# Mutating a nanobody against a DUF6378 domain

The target is a DUF6378 domain-containing protein from Alphaproteobacteria.

Target sequence: MKAADFLSQVALIVRERGEVYGDPRANLGDTAARWSATLGHKVTPAQVCLCMVDLKMSRLKASPRHLDSLQDICGYISLLAEIVTD

Starting nanobody, numbered sequentially along the chain: QVQLQESGGGLVQAGGSLRLSCAASGSVTSYNLMGWYRQAPGKQREFVAISIRSLTDYAGSVKGRFTISRDNAKNTVYLQMNSLEPEDTAVYYCNVQAGGYMYWGQGTQVTVSA

A model of the two together, with the target as the first chain:
């Protein structure tokens, strides 16, 4: 799979997930609130994106060919880009 | 644990049409990416079309000529190929992404004569 085709595939996945799971920005906000309660200090939606990328990077270390992890990293980076360009 | 069987390839003259089918067995749902790739002699395998649920995308070279569709009840994906050109000659591979991996069929030959 060429890199450009992979990125196009990620764009399609992000659209599909929005249709199934609802607004990703709202889901990041809810996750940030839950993690804030768990950790006892404020966690932001941007920090959720970074931590999810870290989780998927750890998965790729063990399974470098795992497409879901590759797609998820790009998805979370894309959501982070949306947040920081508001 | 996913098996794919393509069918519908063959020889056709330029300007003609073919419909490819790919039946998937195993753990596949409408939430899995299913699609088509092709490989011409001496070239790398290239993307043709992809579908997830009702969403689709196409390579620029086939937009407007090829249509991907799904029958989720049969776990089958189709590629309707219209206005075929000799440059479309390739082995066409069905693909499913499931459980974090890509699964491939054996391929079906499409030959478009001038």

All structures and binding outcomes here were predicted by a computational model, and none was measured in an experiment.

## Variant 1

Ser54Ala/Leu55Ile/Asp57Gly/Gly100Tyr produced a large predicted loss against the starting design, the first incumbent. No reliable pose emerged. In the incumbent, CDR2's Leu55 lay against target Leu12, Arg15, Glu16 and Glu19, while Ser54 and Asp57 only grazed the target. CDR3's Gly100 hydrogen-bonded through its backbone to target Leu67 and Asp68. Such a close approach may leave no room for tyrosine, though the mutations could not be judged separately.

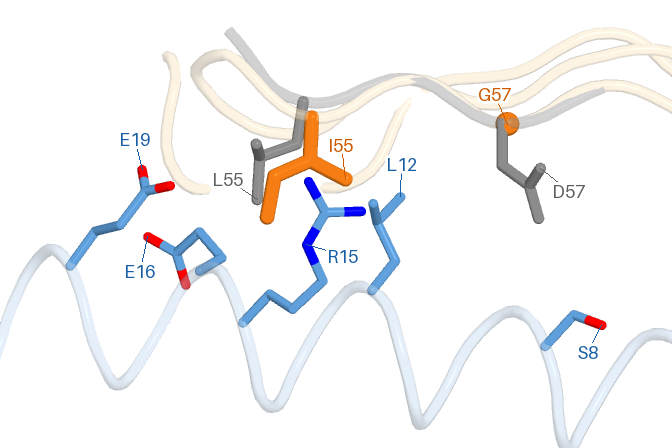
Leu55Ile and Asp57Gly laid onto the earlier pose near target Leu12, Arg15, Glu16 and Glu19, with old side chains gray, new ones orange and target residues blue. Only one of the repeated predictions is pictured each time, with dashes for its possible hydrogen bonds; the text goes by what most predictions agree on, which may be fewer bonds.

## Variant 2

Tyr31Met/Leu33Met/Gln97Tyr/Gly100Met ranked lower than the incumbent, and its placement was uncertain. In CDR1, Tyr31 had rested on target Val20 and Leu33 on target Ile13. In CDR3, Gln97 had hydrogen-bonded to target Gln9 and Gln71. Replacing that amide with a ring while enlarging Gly100 may have crowded a snug, polar site.

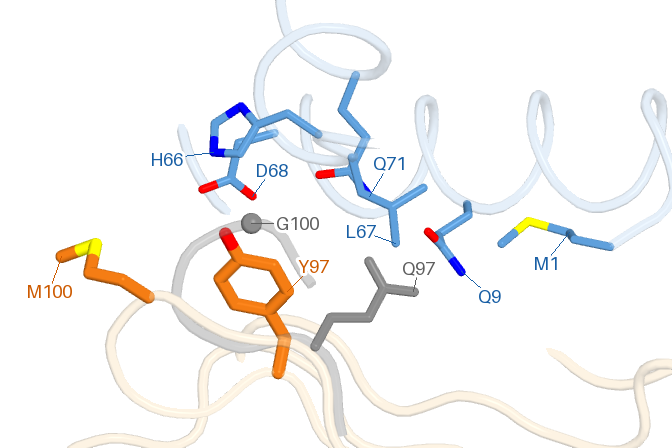
Gly100Met and Gln97Tyr laid onto the earlier pose near target Gln9, Leu67, Asp68 and Gln71.

## Variant 3

Ile52Leu/Tyr101His left predicted binding about the same, so the incumbent stayed. Leucine kept the isoleucine's packing on target Leu12 and Glu16 and also reached Ile13, suggesting that either aliphatic shape fits this patch of helix. Histidine, like the tyrosine, only brushed target Leu67. The binder's Gly100 lost its hydrogen bond to target Asp68.

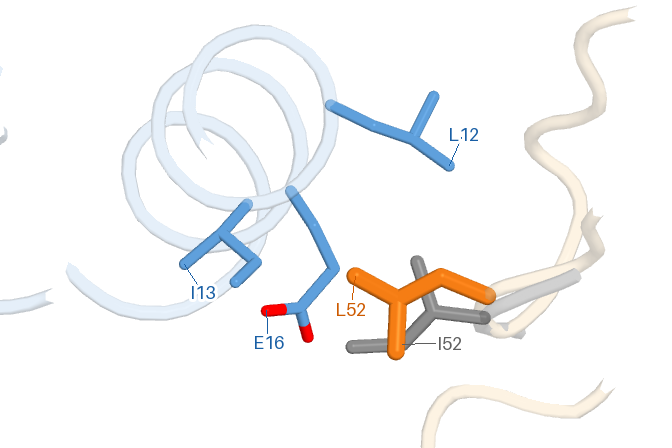
Ile52Leu beside target Leu12, Ile13 and Glu16.

## Variant 4

Ile52His was predicted to diminish binding. The model could no longer place the binder with confidence. Since this mutation came alone, position 52 was responsible: a flat, polar imidazole probably substitutes poorly for an aliphatic side chain against target Leu12 and the carbon stem of Glu16.

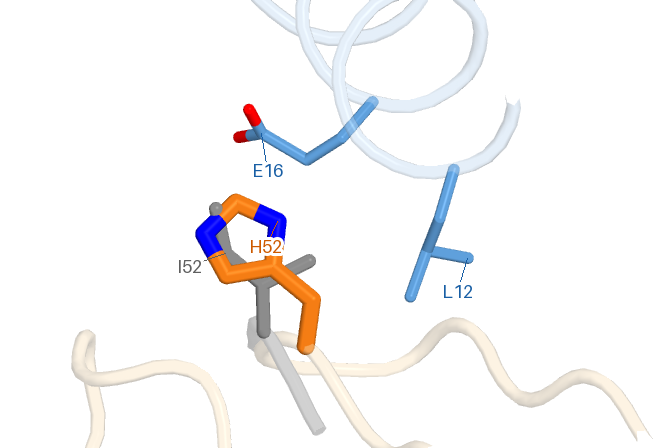
Ile52His beside target Leu12 and Glu16.

## Variant 5

Ser54Pro/Leu55Asn/Gly100Asn/Met102Leu ranked far lower. There was no dependable pose to inspect. Proline could have restricted the CDR2 backbone, and the binder also gave up Leu55, Gly100 and Met102, the last of which had packed on target Met1 and Leu67. Any of these changes might have contributed, but every variant so far that replaced Gly100 had lost its pose.

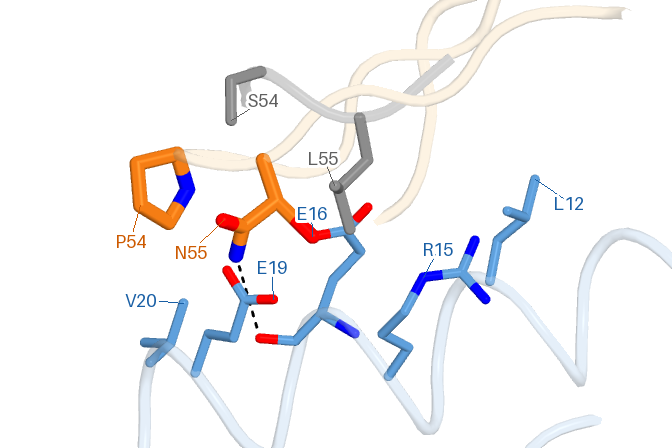
Leu55Asn and Ser54Pro near target Leu12, Arg15, Glu16, Glu19 and Val20.

## Variant 6

The predicted effect of Tyr31Gln was neutral, and it was not kept. Tyrosine's packing on target Val20 disappeared, and glutamine found no lasting partner. Elsewhere, the binder's Gln97 exchanged its hydrogen bond to target Gln9 for one to Asp68, which Gly100 released. Binder Ile50 and Tyr101 picked up target Leu12 and Arg65, respectively. The ring at position 31 appeared dispensable.

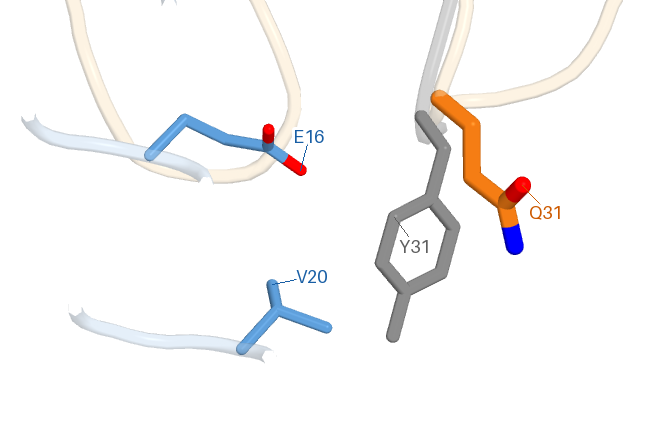
Tyr31Gln near target Glu16 and Val20.

## Variant 7

Asn32Arg was predicted to boost binding and became the incumbent. This CDR1 asparagine had made no consistent contact. Arginine packed on target Asp68, formed salt bridges with Asp68 and Asp72, and hydrogen-bonded to Gln71. Its length and positive charge evidently suited this acidic patch well enough to outweigh sitting near target Arg17.

The rest of the interface adjusted. Binder Ile52 reached target Ile13, Tyr101 reached target Arg65, and Gln97 switched from target Gln9 to Asp68. Binder Tyr31 and Phe47 let go of target Val20 and Asp5, respectively.

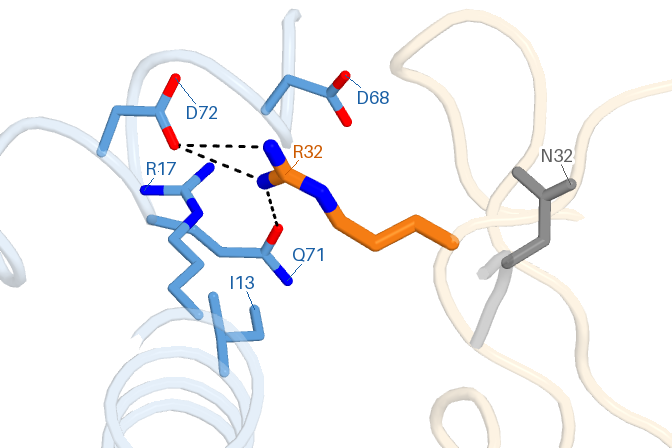
Asn32Arg among target Ile13, Arg17, Asp68, Gln71 and Asp72.

## Variant 8

Arg32Asn/Ile52Leu/Leu55Asn/Gln97Asn brought a large predicted loss against the new incumbent. Its pose was unresolved. The binder's Arg32 and Gln97 had both engaged target Asp68 and Gln71, so shortening them together plausibly dismantled that polar network. The result said little about the accompanying CDR2 mutations.

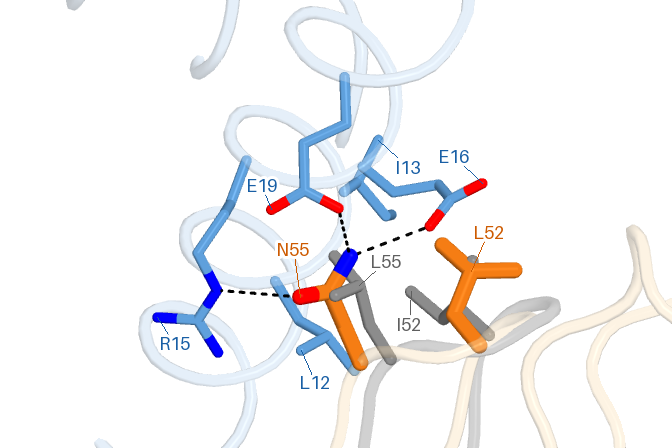
Leu55Asn and Ile52Leu near target Leu12, Ile13, Arg15, Glu16 and Glu19.

## Variant 9

For Arg32Asn/Tyr101Arg, the predicted effect was negative. No trustworthy pose was found. Asparagine could not supply the binder's salt bridges to target Asp68 and Asp72. Tyr101 had packed on Arg65 and His66 in a target loop, where an incoming arginine might also meet charge repulsion.

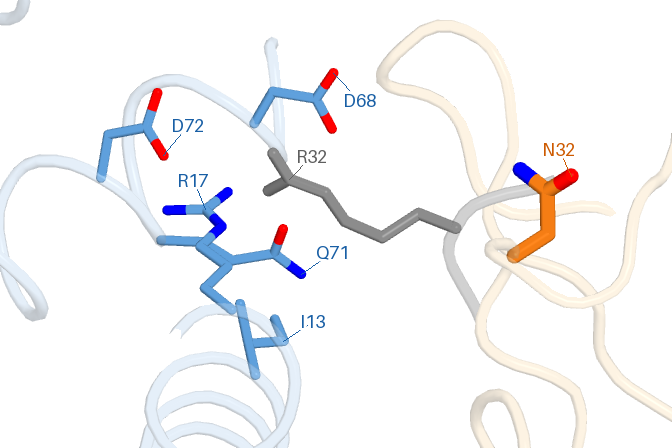
Arg32Asn near target Arg17, Asp68, Gln71 and Asp72.

## Variant 10

Asp57Gly ranked lower than the incumbent. The aspartate had no stable target contact, and glycine merely skimmed target Leu12, so local contacts did not explain the result. Farther away, binder Gln44 gained packing on target Lys2, while binder Arg32 lost its packing on target Asp68 and its salt bridge to Asp72. A more flexible backbone may have shifted how the nanobody sat.

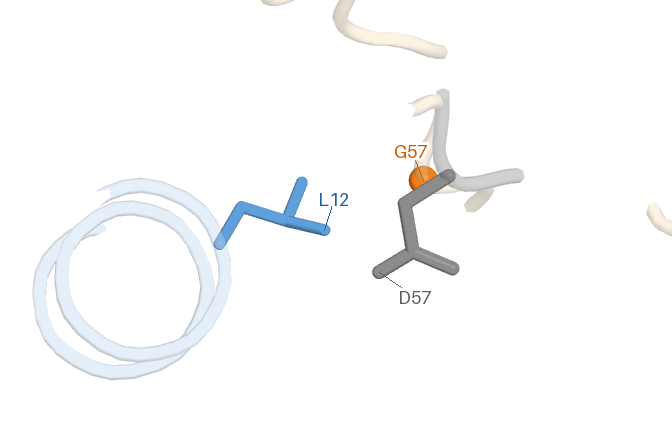
Asp57Gly near target Leu12.

## Variant 11

Gln97Asn gave a predicted loss. The binder no longer settled into a clear pose. Glutamine had packed on target Leu67 and hydrogen-bonded to Asp68 and Gln71. Asparagine offers the same amide on a chain one methylene shorter, so reach probably mattered here as well as chemistry.

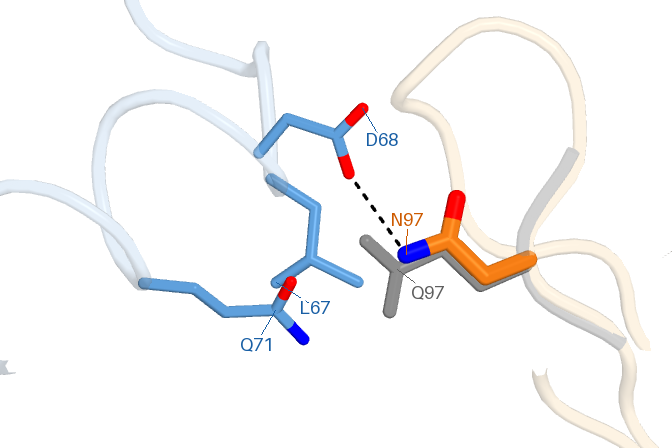
Gln97Asn near target Leu67, Asp68 and Gln71.

## Variant 12

Ile52Leu/Ser54Arg/Leu55Asn/Gly99Asn ranked higher, and all four mutations were carried forward. Leu52 retained the packing on target Leu12, Ile13 and Glu16. Where serine had only grazed target Glu19, Arg54 packed on target Val20 and hydrogen-bonded through its backbone to Glu16. Asn55 traded leucine's broad packing for hydrogen bonds to target Glu16 and Glu19. Asn99, like the glycine, hardly met target His66.

The binder's Arg53 exchanged its salt bridge and packing with target Glu16 for a backbone hydrogen bond, and its Arg32 added a bond to the backbone of target Asp68. CDR2 now cradled the glutamate with hydrogen bonds, a plausible source of the gain, although no single mutation could be credited.

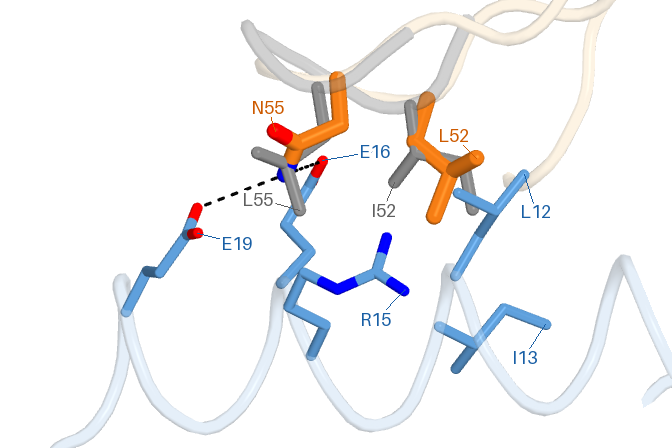
Leu55Asn and Ile52Leu beside target Leu12, Ile13, Arg15, Glu16 and Glu19.

## Variant 13

Leu52Asp/Asn99Gln was predicted to diminish binding sharply. Aspartate still touched target Leu12 and Glu16, but lost Ile13 and put a negative charge beside the glutamate. Binder Arg54 and Asn55 lost their backbone bonds to that glutamate, and binder Arg32 lost its bond to the backbone of target Asp68. Position 99 remained peripheral, making repulsion at position 52 the likelier cause.

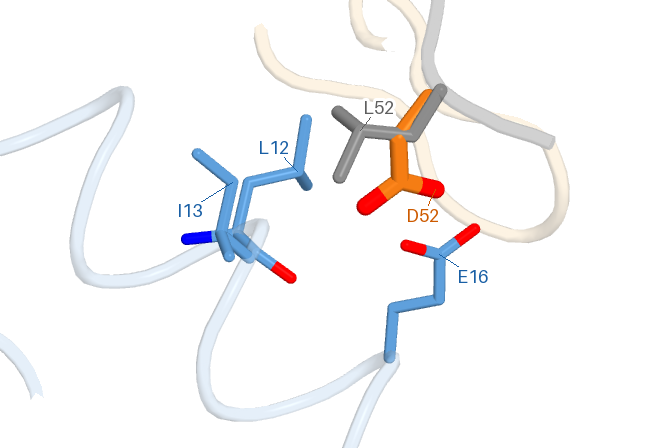
Leu52Asp beside target Leu12, Ile13 and Glu16.

## Variant 14

Arg32Asn/Asn99Gly/Tyr101Arg/Met102Asn fell far below the incumbent in the ranking. The model offered no convincing pose. The binder lost Arg32's charge at the acidic patch, Tyr101's ring against target Arg65 and His66, and Met102's nonpolar chain against target Met1 and Leu67. The result echoed variant 9, which shared Arg32Asn/Tyr101Arg, and could not establish whether Met102 mattered.

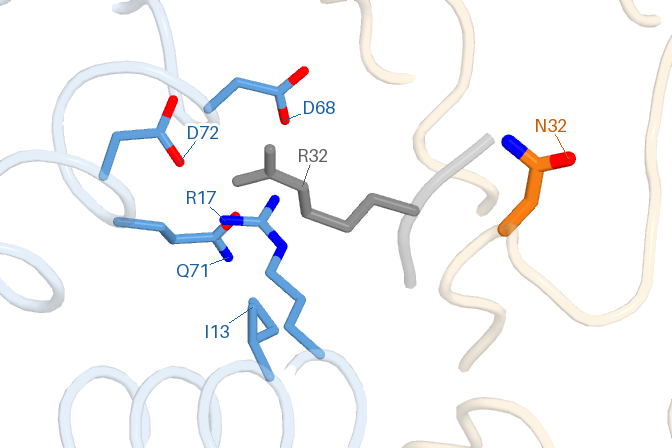
Arg32Asn near target Ile13, Arg17, Asp68, Gln71 and Asp72.

## Variant 15

The predicted effect of Arg32Tyr/Arg53Leu/Asp57Thr/Gly100Ala was strongly negative. Its binding geometry was uncertain. Tyrosine could not replace Arg32's salt bridges, and even alanine may have disturbed Gly100's backbone pairing with target Leu67 and Asp68. Binder Arg53 had bonded to target Glu16 only through its backbone, and Asp57 had scarcely touched target Leu12, making those positions less obvious suspects.

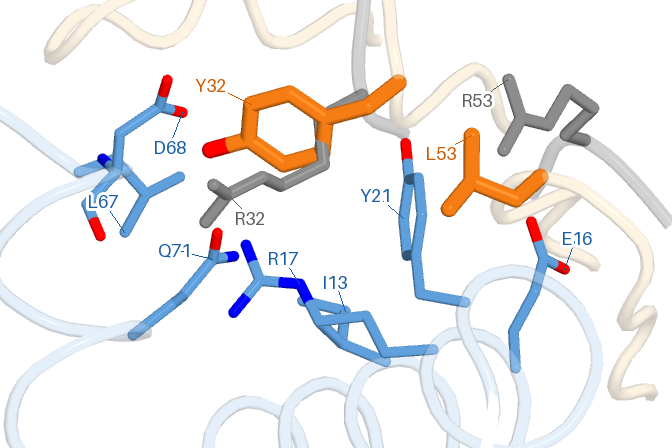
Arg32Tyr and Arg53Leu laid onto the earlier pose near target Glu16, Arg17, Asp68 and Gln71.

## Variant 16

Arg32His led to a predicted loss. Histidine only brushed target Gln71, giving up the salt bridges to Asp68 and Asp72 and the packing on Ile13 and Asp68. New packing of binder Asn55 on target Leu12 did not compensate. Shorter and mostly uncharged at neutral pH, histidine apparently lacked what this site rewarded in arginine.

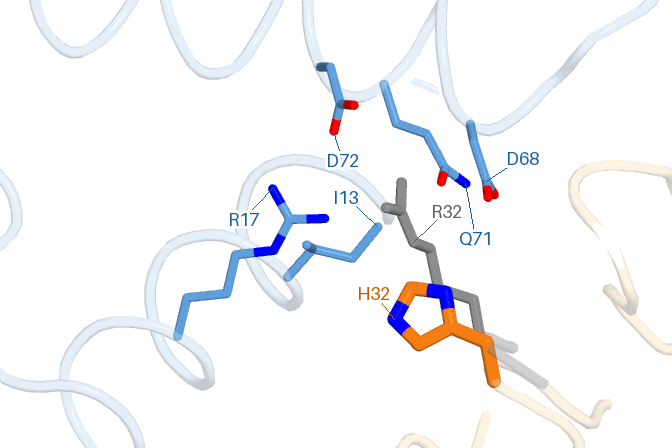
Arg32His near target Ile13, Arg17, Asp68, Gln71 and Asp72.

## Variant 17

Leu33Ser/Leu52Gln/Arg53His/Tyr101Gln ranked much lower. No pose was secure enough to interpret. The binder's Leu33 had covered target Gln9 and Ile13, next to Leu52 on target Leu12, Ile13 and Glu16. Making both leucines polar probably weakened this hydrophobic contact, though the changes to Arg53 and Tyr101 may have added to the loss.

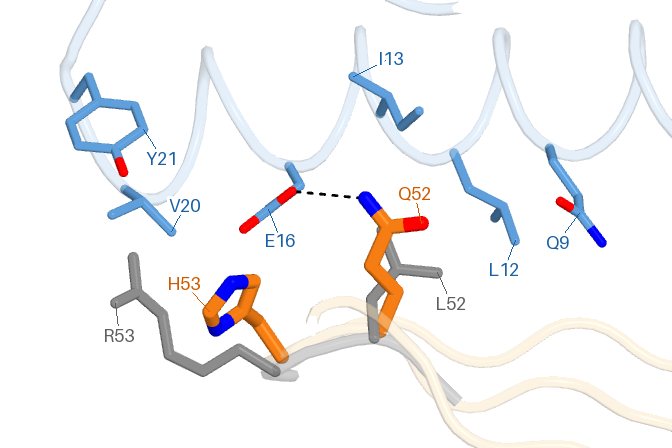
Leu52Gln and Arg53His near target Leu12, Ile13, Glu16 and Val20.

## Variant 18

Tyr31Ile/Met102Gly delivered a predicted gain and became the incumbent. Neither tyrosine nor isoleucine at position 31 held a lasting target contact. Glycine gave up methionine's packing on target Met1 and Leu67, remaining only lightly in touch with Leu67. The contacts did not explain the improvement, and neither mutation was tried alone, but the methionine's packing was evidently not required.

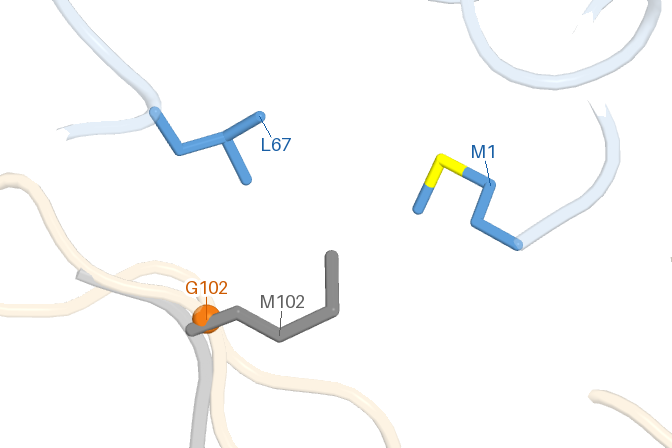
Met102Gly near target Met1 and Leu67.

## Variant 19

Arg32Asn/Leu33Ile/Arg54Ser/Tyr101Arg showed a large predicted loss. Asn32 scarcely reached target Asp68 and made no salt bridges, while Arg101 left target Arg65 and His66 and only grazed Leu67. Ile33 kept target Gln9 and added Ile13. Ser54 lost target Val20 but kept the backbone bond to Glu16 and added a side-chain bond.

Binder Tyr37 also lost its hydrogen bond to target Gln9, and binder Gly100 its backbone bond to target Asp68. The damage seemed concentrated around positions 32 and 101, consistent with variants 9 and 14.

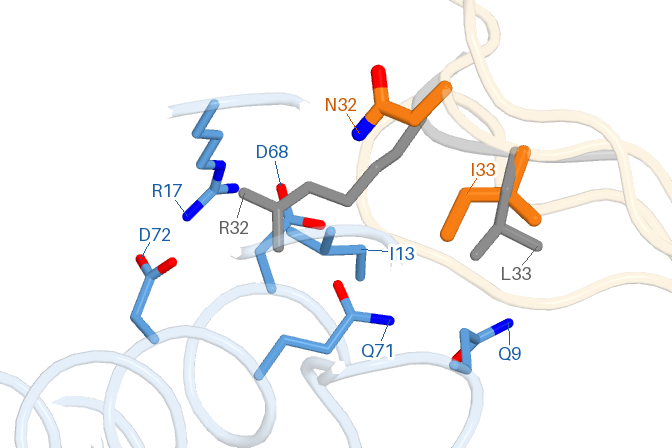
Arg32Asn and Leu33Ile near target Gln9, Ile13, Asp68, Gln71 and Asp72.

## The resulting design

Variant 18 was the best overall, ranking far higher than the start, with a confidently predicted interface. It carried Tyr31Ile/Asn32Arg/Ile52Leu/Ser54Arg/Leu55Asn/Gly99Asn/Met102Gly.

Final sequence: QVQLQESGGGLVQAGGSLRLSCAASGSVTSIRLMGWYRQAPGKQREFVAISLRRNTDYAGSVKGRFTISRDNAKNTVYLQMNSLEPEDTAVYYCNVQANGYGYWGQGTQVTVSA

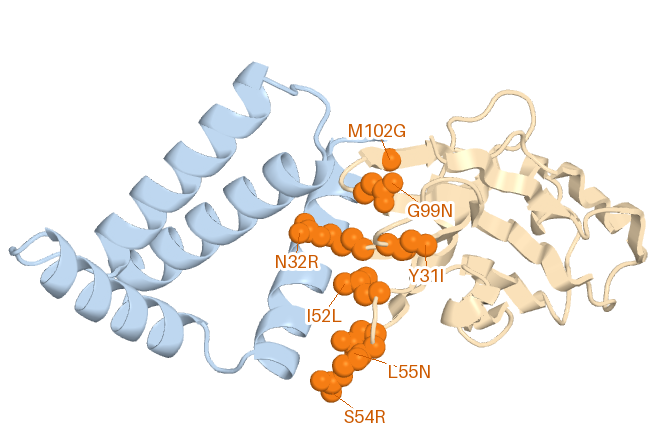
The whole final complex, with the target pale blue, the binder pale orange and side chains that differ from the start as orange spheres.

## What this target wants from a binder

The predictions favored a long, positive side chain at the acidic patch formed by target Asp68 and Asp72. Arginine at binder position 32 filled that role, and both asparagine and histidine ranked lower. Nearby, binder position 97 favored glutamine, whose amide reached target Asp68 and Gln71.

At target Leu12 and Ile13, the predictions favored leucine or isoleucine at binder position 52, with Leu33, Tyr37 and Ile50 meeting neighboring target Gln9. Target Glu16 and Glu19 suited hydrogen-bond donors, supplied by the backbone of binder residues 53 to 55 and the Asn55 side chain, while binder Arg54 covered target Val20. Support for Arg54 and Asn55 came only from combined mutations.

Binder Gly100 paired with the backbone of target Leu67 and Asp68, and Tyr101 lay against target Arg65 and His66. Every replacement of Gly100 ranked lower, though always alongside other mutations. Binder positions 31, 99 and 102 made little contact in the final model.

The predictions argued against removing Arg32, shortening Gln97, or placing histidine or a negative charge at position 52, and more tentatively against enlarging Gly100 or putting arginine at 101. They also disfavored glycine at 57, where a residue with little direct contact still mattered.